Minibinder substitutions against an Armatimonadota shikimate kinase

The binder covered a surface of Armatimonadota shikimate kinase made up of a largely hydrophobic helical patch, several helix-borne arginines and a lysine-rich loop. The starting design, an 81-residue minibinder, met this surface with two helices and the loop between them. All structures and binding outcomes described here came from computational prediction, not from measurement.

Target sequence: MDRCWILLGMMGAGKSSIGRALAELSGREFLDTDLLMQTRLGRPIPQIFQIYGESTFRDHETSILRSLEPHAAVLATGGGIVLREENWKELRRLGITIFLDASVETITDRLARSKKKRPLLQVEDWPERVESLLEQRRELYRRADITVAVDDVDLELGAQRVYDALLGATA

Starting binder sequence: SSPELEEFVESFQNMALEILFGDEDPPDEPPYDDMTPEQREAFERRQARYLAGIIEAALRDYKARGGDPAELLRAIRRVLQ

Here is the predicted structure of the unmutated complex.
């Protein structure tokens, strides 16, 4: 029975972009827990958070995972999916987890290039916030079955690295 | 400031980072430097709405735990400038 290939990692690590490239490379369906949540609730993620708050938002994340069945898919996940132990039970049920490991420098550089913003819309000291957030979550991400470094890669190389790691782990 | 207040400010900062820099933006939206003035205005309005919603949710949660929402709002303003 085919299992999901589940991408974990920080914002800016490439979960959606590398995930789509990996799905294309492998012939798998691409799924994203945030997109699934938006479809189910009929609202963008920021509005779901505004309406429900963090705790209930995380409940909806868990509900999305519980609604899925193992199959041949690449599943991108929100950066906070790793915070709840009950989510890990669902992730293990669904398939193989891969941590897309990007350094703070890589994450902040990618975010700065794609989302340069006016000072008001850039949270003060946001690179320090990224570092702090990664420090809070790094050991949770490292619980993944596989860790793949994605520093110094484009989408194709990143997807190929993940694909090769999956083939090596299953060989 | 209290440890509970500091925890809420940190939670707000983490959620703001996730929401404002997340992958949920429109898939066809160019990087900011490549946007037209109209696209930049729309992007900035959307980001401001998202930030206001994150603040609102944080204030609601703090109040529900017995905290003073005015206190949290002042603390949030300090970290936003």
């Amino acid at each position: 029975m085919d299992r999901c290939w589940i991408l974990l990692g920080m914002m800016g690590a490439g979960k959606s972009s590398i995930g789509r490239a990996l799905a294309e490379l492998s012939g798998r369906e691409f799924l994203d827990t945030d997109l699934l949540m938006q479809t189910r609730l009929g609202r963008p993620i920021p509005q779901i958070f505004q309406i429900y708050g963090e705790s209930t938002f995380r409940d909806h994340e868990t509900s999305i995972l519980r609604s899925l069945e193992p199959h041949a898919a690449v599943l991108a996940t929100g950066g906070g999916i790793v915070l709840r132990e009950e989510n890990w039970k669902e992730l293990r049920r669904l398939g193989i987890t891969i941590f897309l490991d990007a350094s703070v420098e890589t994450i902040t550089d990618r975010l700065a290039r794609s989302k340069k913003k006016r000072p008001l819309l850039q949270v003060e000291d946001w690179p320090e916030r990224v570092e702090s957030l990664l420090e809070q979550r790094r050991e949770l991400y490292r619980r993944a079955d596989i860790t793949v470094a994605v520093d110094d890669v484009d989408l194709e190389l990143g997807a190929q690295r993940v694909y090769d790691a999956l083939l090596g782990a299953t060989a | 400031s209290s440890p509970e207040l500091e925890e809420f400010v940190e939670s707000f900062q983490n959620m703001a980072l996730e929401i404002l820099f997340g992958d949920e933006d429109p898939p066809d939206e160019p990087p900011y430097d490549d946007m037209t003035p109209e696209q930049r205005e729309a992007f900035e309005r959307r980001q401001a709405r998202y930030l206001a919603g994150i603040i609102e949710a944080a204030l609601r949660d703090y109040k529900a735990r017995g905290g003073d929402p005015a206190e949290l709002l002042r603390a949030i303003r300090r970290v936003l400038q």

Each mutant was made from, and compared with, the current lead, which was initially the starting design. All substitutions were in the binder.

1. A16P+F21R was predicted to be severely damaging. In helix 1, A16 had only grazed target V123, whereas F21 had rested against target L111, K115, K117 and W126. The mutant could not be placed reliably. Proline may have distorted the helix, or arginine may have spoiled the ring's packing, but the two were not tested separately.

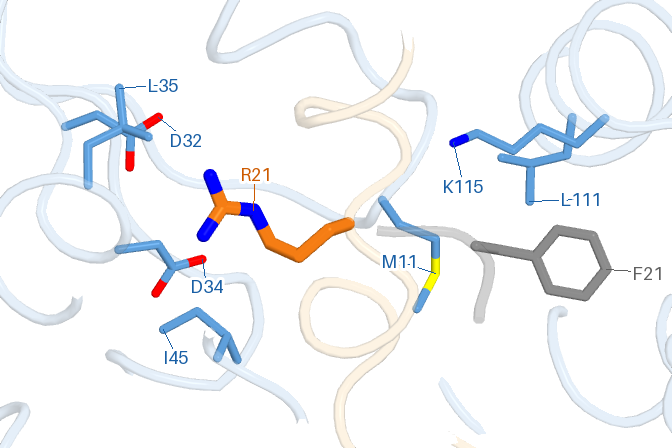
F21R, with the mutant laid onto the earlier pose, shows the old side chain in gray, the new one in orange and target residues including M11, L111 and K115 in blue. Here and below, any dashes link polar atoms that lie close in one sampled model; the text counts only contacts that most of the models share.

2. G53S reduced predicted binding. This helix 2 glycine had made only glancing contact with target Q50, and with serine the binding mode became uncertain. The slight original contact did not explain the result.

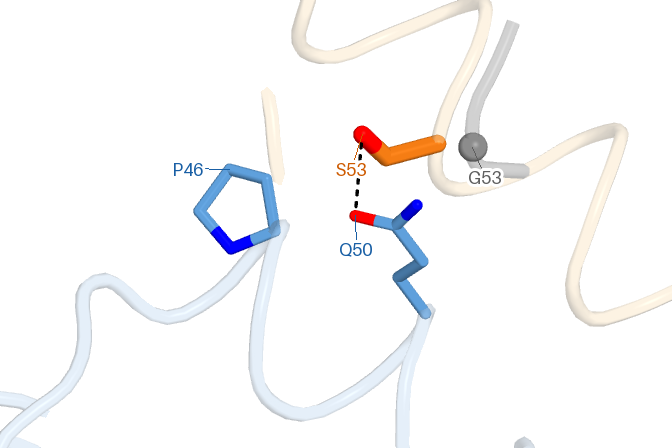
G53S is shown beside target P46 and Q50.

3. E18I brought a large predicted loss. From helix 1, E18 had formed salt bridges with target R58 and R137 and lain against target M11. No dependable complex emerged with isoleucine, probably because a nonpolar side chain could not pair with the arginines.

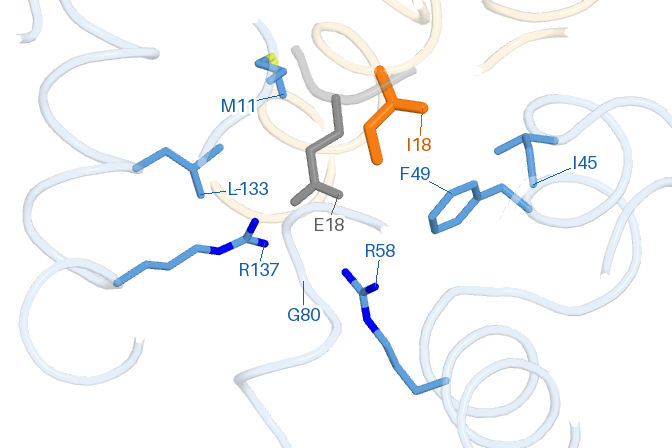
E18I is shown with target M11, R58, G80 and R137.

4. A48T+D61N was predicted to be deleterious. In helix 2, T48 reached target L120 where alanine had made no lasting contact, while N61 gave up a faint contact with target G53 and E54. Binder R60 also lost its hydrogen bond to the backbone of target I51. New packing, including binder L20 against target L121, apparently did not compensate.

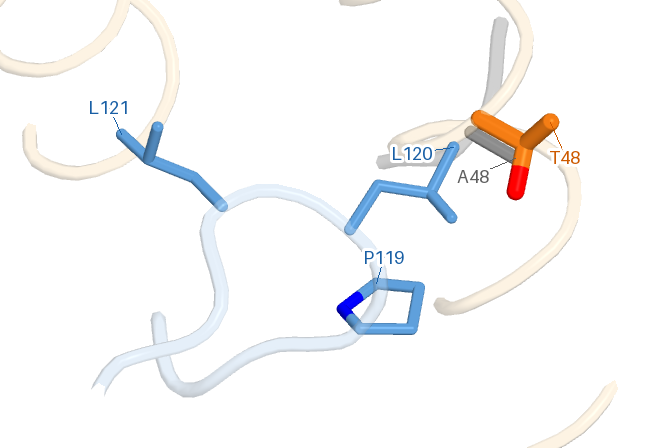
A48T is shown near target P119, L120 and L121.

5. L17W gave a predicted loss. The helix 1 leucine had sat against target R129 and V130; tryptophan instead met target M11, W126 and R129. The binder shifted, its F21 left target W126, and its E56 lost a hydrogen bond to target Q50. The indole was perhaps too bulky for the original arrangement.

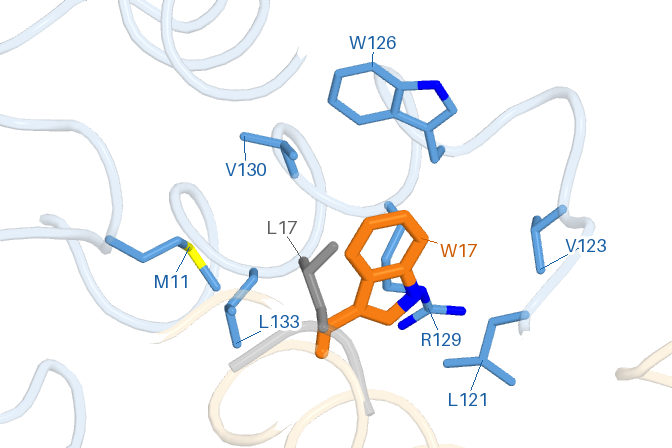
L17W is shown among target M11, W126, R129 and V130.

6. Y50F+R60L sharply reduced predicted binding. In helix 2, Y50 had leaned on target P46, and R60 had hydrogen-bonded to the backbone of target Q50 and I51. The mutant had no well-defined placement. Leucine's inability to make those bonds was a plausible cause, although removal of the tyrosine hydroxyl could also have contributed.

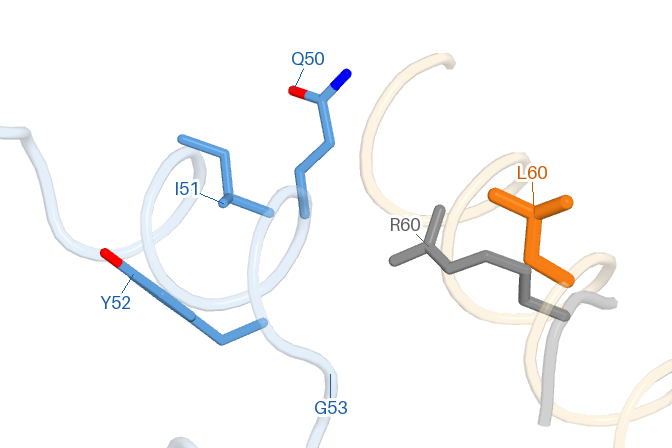
R60L is shown with target Q50, I51, Y52 and G53.

7. L20F+Y50D was predicted to be neutral and was not kept. In helix 1, F20 settled against target L120, replacing leucine's marginal contacts with target K115, K117 and V123. D50 still met target P46, so that contact did not require a ring. Gains and losses may have balanced: binder F21 exchanged target W126 for M11, and binder R60 lost its bond to target I51.

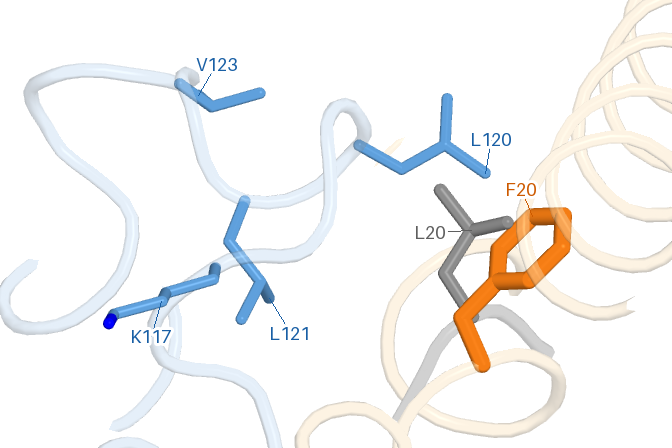
L20F is shown with target K117, L120, L121 and V123.

8. Q47Y+I54L, both in helix 2, was predicted to be damaging. Y47 merely brushed target K116, as glutamine had brushed target K117, while L54 gained packing against target F49. Binder E10 lost its salt bridge to target R129, which may have outweighed that gain. Neither substitution could be blamed individually.

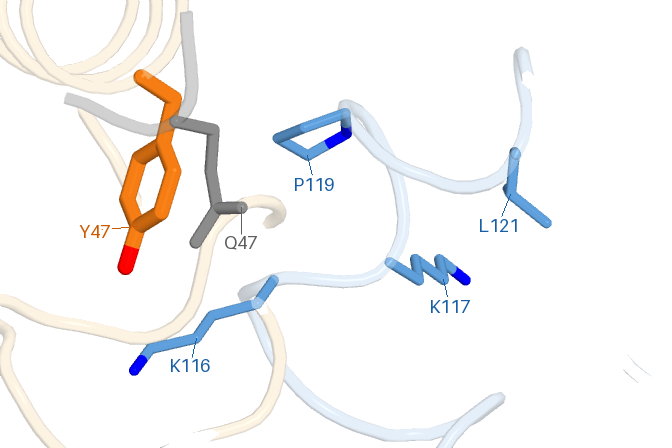
Q47Y is shown near target K116, K117, P119 and L121.

9. Q81K left predicted binding unchanged and was not carried forward. The C-terminal glutamine had lacked a steady partner, and lysine only skimmed target P119, Q122 and E124, consistent with a peripheral position.

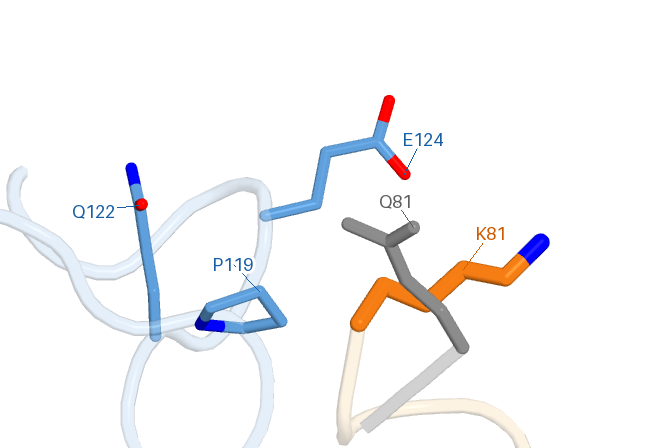
Q81K is shown with target P119, Q122 and E124, with the old binder laid onto the new pose.

10. L51H was predicted to be tolerated, without displacing the current lead. The helix 2 leucine had lightly touched target L120, and histidine was similarly loose beside target P119 and L120. Neither side chain seemed to contribute much in this background.

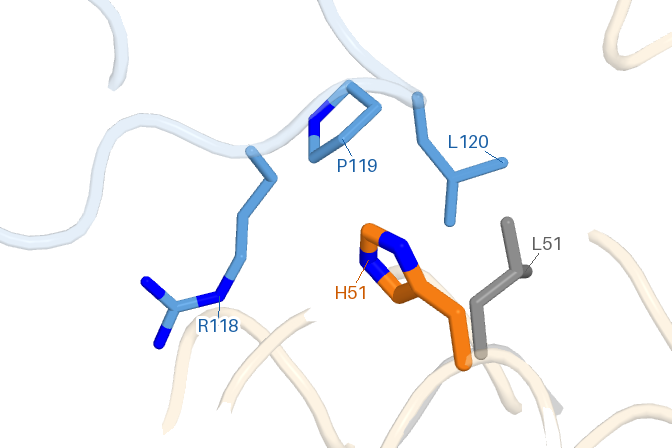
L51H is shown beside target R118, P119 and L120.

11. With G53Q, predicted binding was reduced. Unlike glycine, glutamine packed against target P46 and Q50 and hydrogen-bonded to the latter, so the contacts did not account for the loss. Together with G53S, this suggested that helix 2 fitted better without a side chain here.

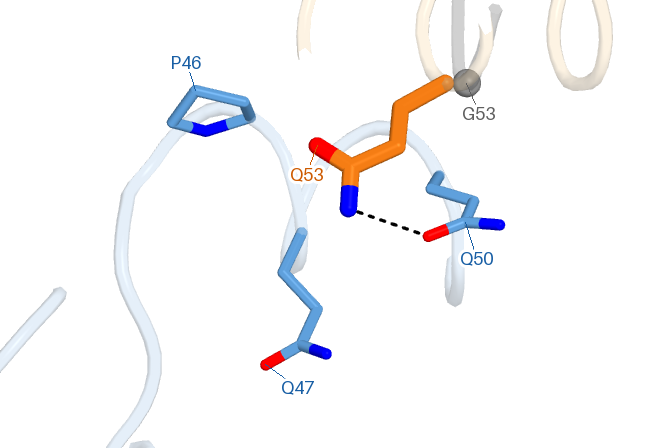
G53Q is shown with target P46, Q47 and Q50.

12. Q47M was predicted to be beneficial, and the mutant became the current lead. Glutamine had grazed target K117, while methionine had no persistent target contact, suggesting an indirect effect, perhaps through its preference for helices. Binder M15 gained packing against target R58. Binder E18 left target M11 and hydrogen-bonded to the backbone of target G80, although it also neared the like-charged target E61.

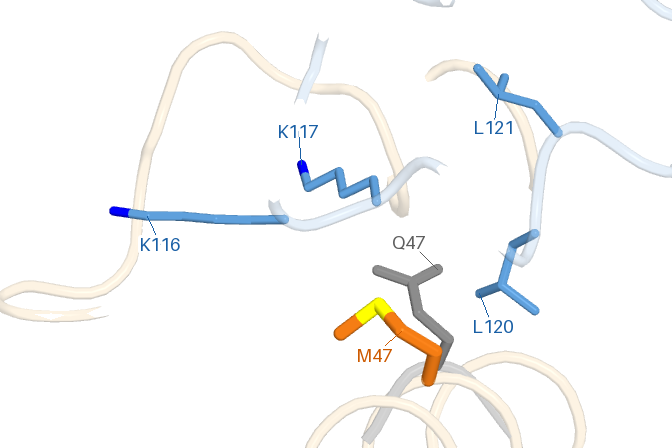
Q47M is shown near target K116, K117, L120 and L121.

13. Y50D+A58F produced a large predicted gain and joined Q47M in the current lead. In helix 2, D50 kept tyrosine's contact with target P46 but not P44, and F58 reached target F49, where alanine had had no steady partner. Binder A16 and L17 gained packing against target L120, and L17 also against target L133. Aromatic packing by F58 was an attractive explanation, but neither substitution was tested alone.

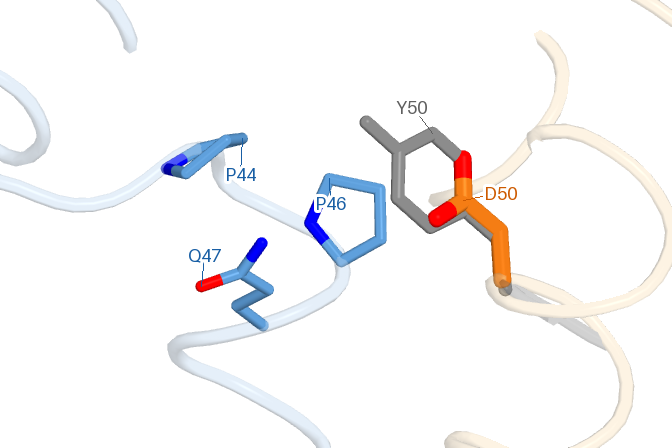
Y50D is shown with target P44, P46 and Q47.

14. D25T+D33G was predicted to be deleterious. In the binder's loop, D25 had formed salt bridges with target K115 and R118, and D33 with target K116. T25 offered only a hydrogen bond to target K116, and G33 made no stable contact. The pair probably weakened the charge match with the target's basic loop.

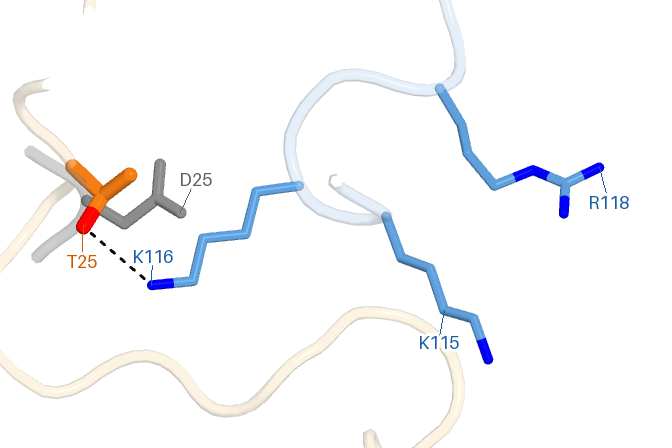
D25T is shown with target K115, K116 and R118.

15. E18Q greatly reduced predicted binding. Glutamate's salt bridges to target R58 and R137 and its bond to the backbone of target G80 gave way to a hydrogen bond with target R137. Because glutamine is nearly the same size, the result pointed to the negative charge as essential, despite the nearby target E61.

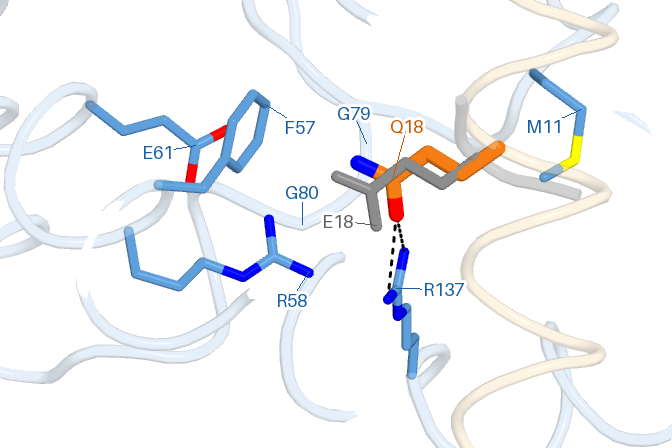
E18Q is shown among target R58, E61, G80 and R137.

16. E18W+F58Y was predicted to be highly damaging. W18 lay against target M10, M11 and G79 in place of the salt bridges, and the binder shifted. Y58 stayed on target F49 and added a hydrogen bond to target E54. The earlier substitutions of binder E18 made the lost charge the likelier cause, though the effect of F58Y remained unresolved.

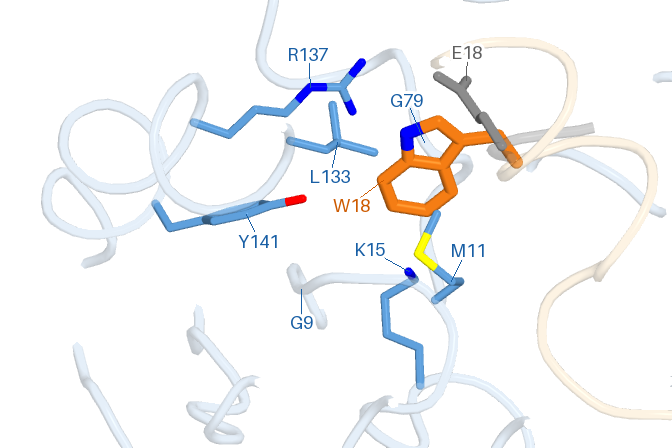
E18W is shown with target M11, G79, L133 and R137.

17. L20F on its own resulted in a predicted loss. Leucine had rested on target P119, with its backbone hydrogen-bonded to target R118; phenylalanine met target L120 instead. Binder E18 also lost its bond to target G80, and binder I19 left target F57. L20 had been only loosely engaged before mutant 7, so there may now have been more to lose, although Y50D could have masked a cost in that pair.

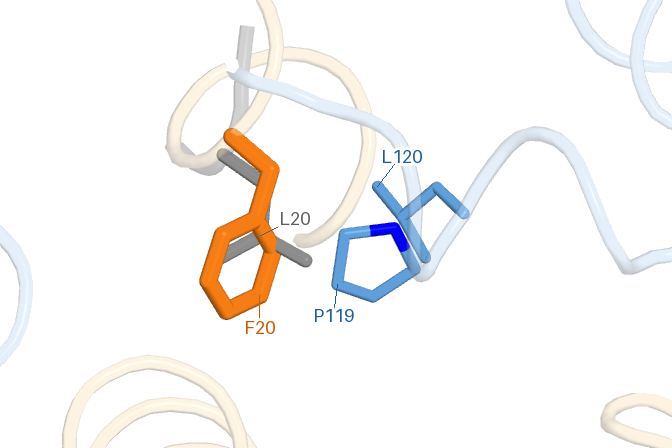
L20F is shown beside target P119 and L120.

The best design overall was mutant 13, which carried Q47M+Y50D+A58F. Its interface was modelled with confidence, and its predicted binding was greatly improved over the start.

Final binder sequence: SSPELEEFVESFQNMALEILFGDEDPPDEPPYDDMTPEQREAFERRMARDLAGIIEAFLRDYKARGGDPAELLRAIRRVLQ

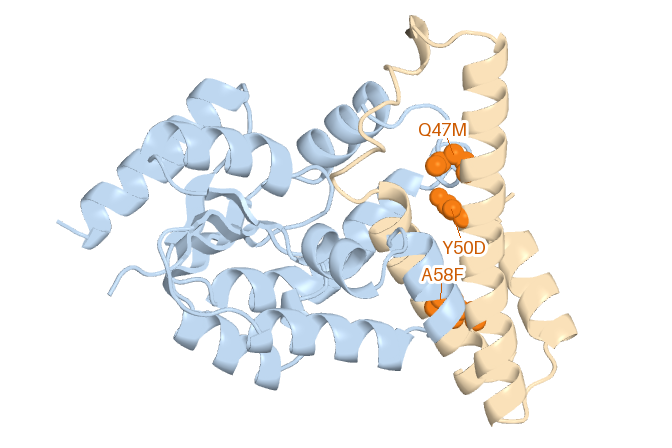
The whole final complex is shown with the target in pale blue, the binder in pale orange and the side chains that differ from the start as orange spheres.

The predictions most clearly favored glutamate at binder position 18, paired with target R58 and R137. Around it, helix 1 presented hydrophobic side chains: M15 and I19 on the patch around target F49, A16 and L17 on target L120, L20 on target P119, and F21 against target M11, L111 and the basic loop. Acidic residues at binder positions 25 and 33, tested only together, were favored opposite target K115, K116 and R118.

In helix 2, the preferred combination was M47, which in the final model reached target R118 and P119, with D50 on target P46, F58 on target F49, glycine at 53, and R60 bonded to the target backbone. The predictions argued against removing the charge at binder position 18, enlarging the leucines at 17 or 20 to aromatics, or adding a side chain at 53. They also strongly disfavored A16P+F21R and Y50F+R60L as pairs.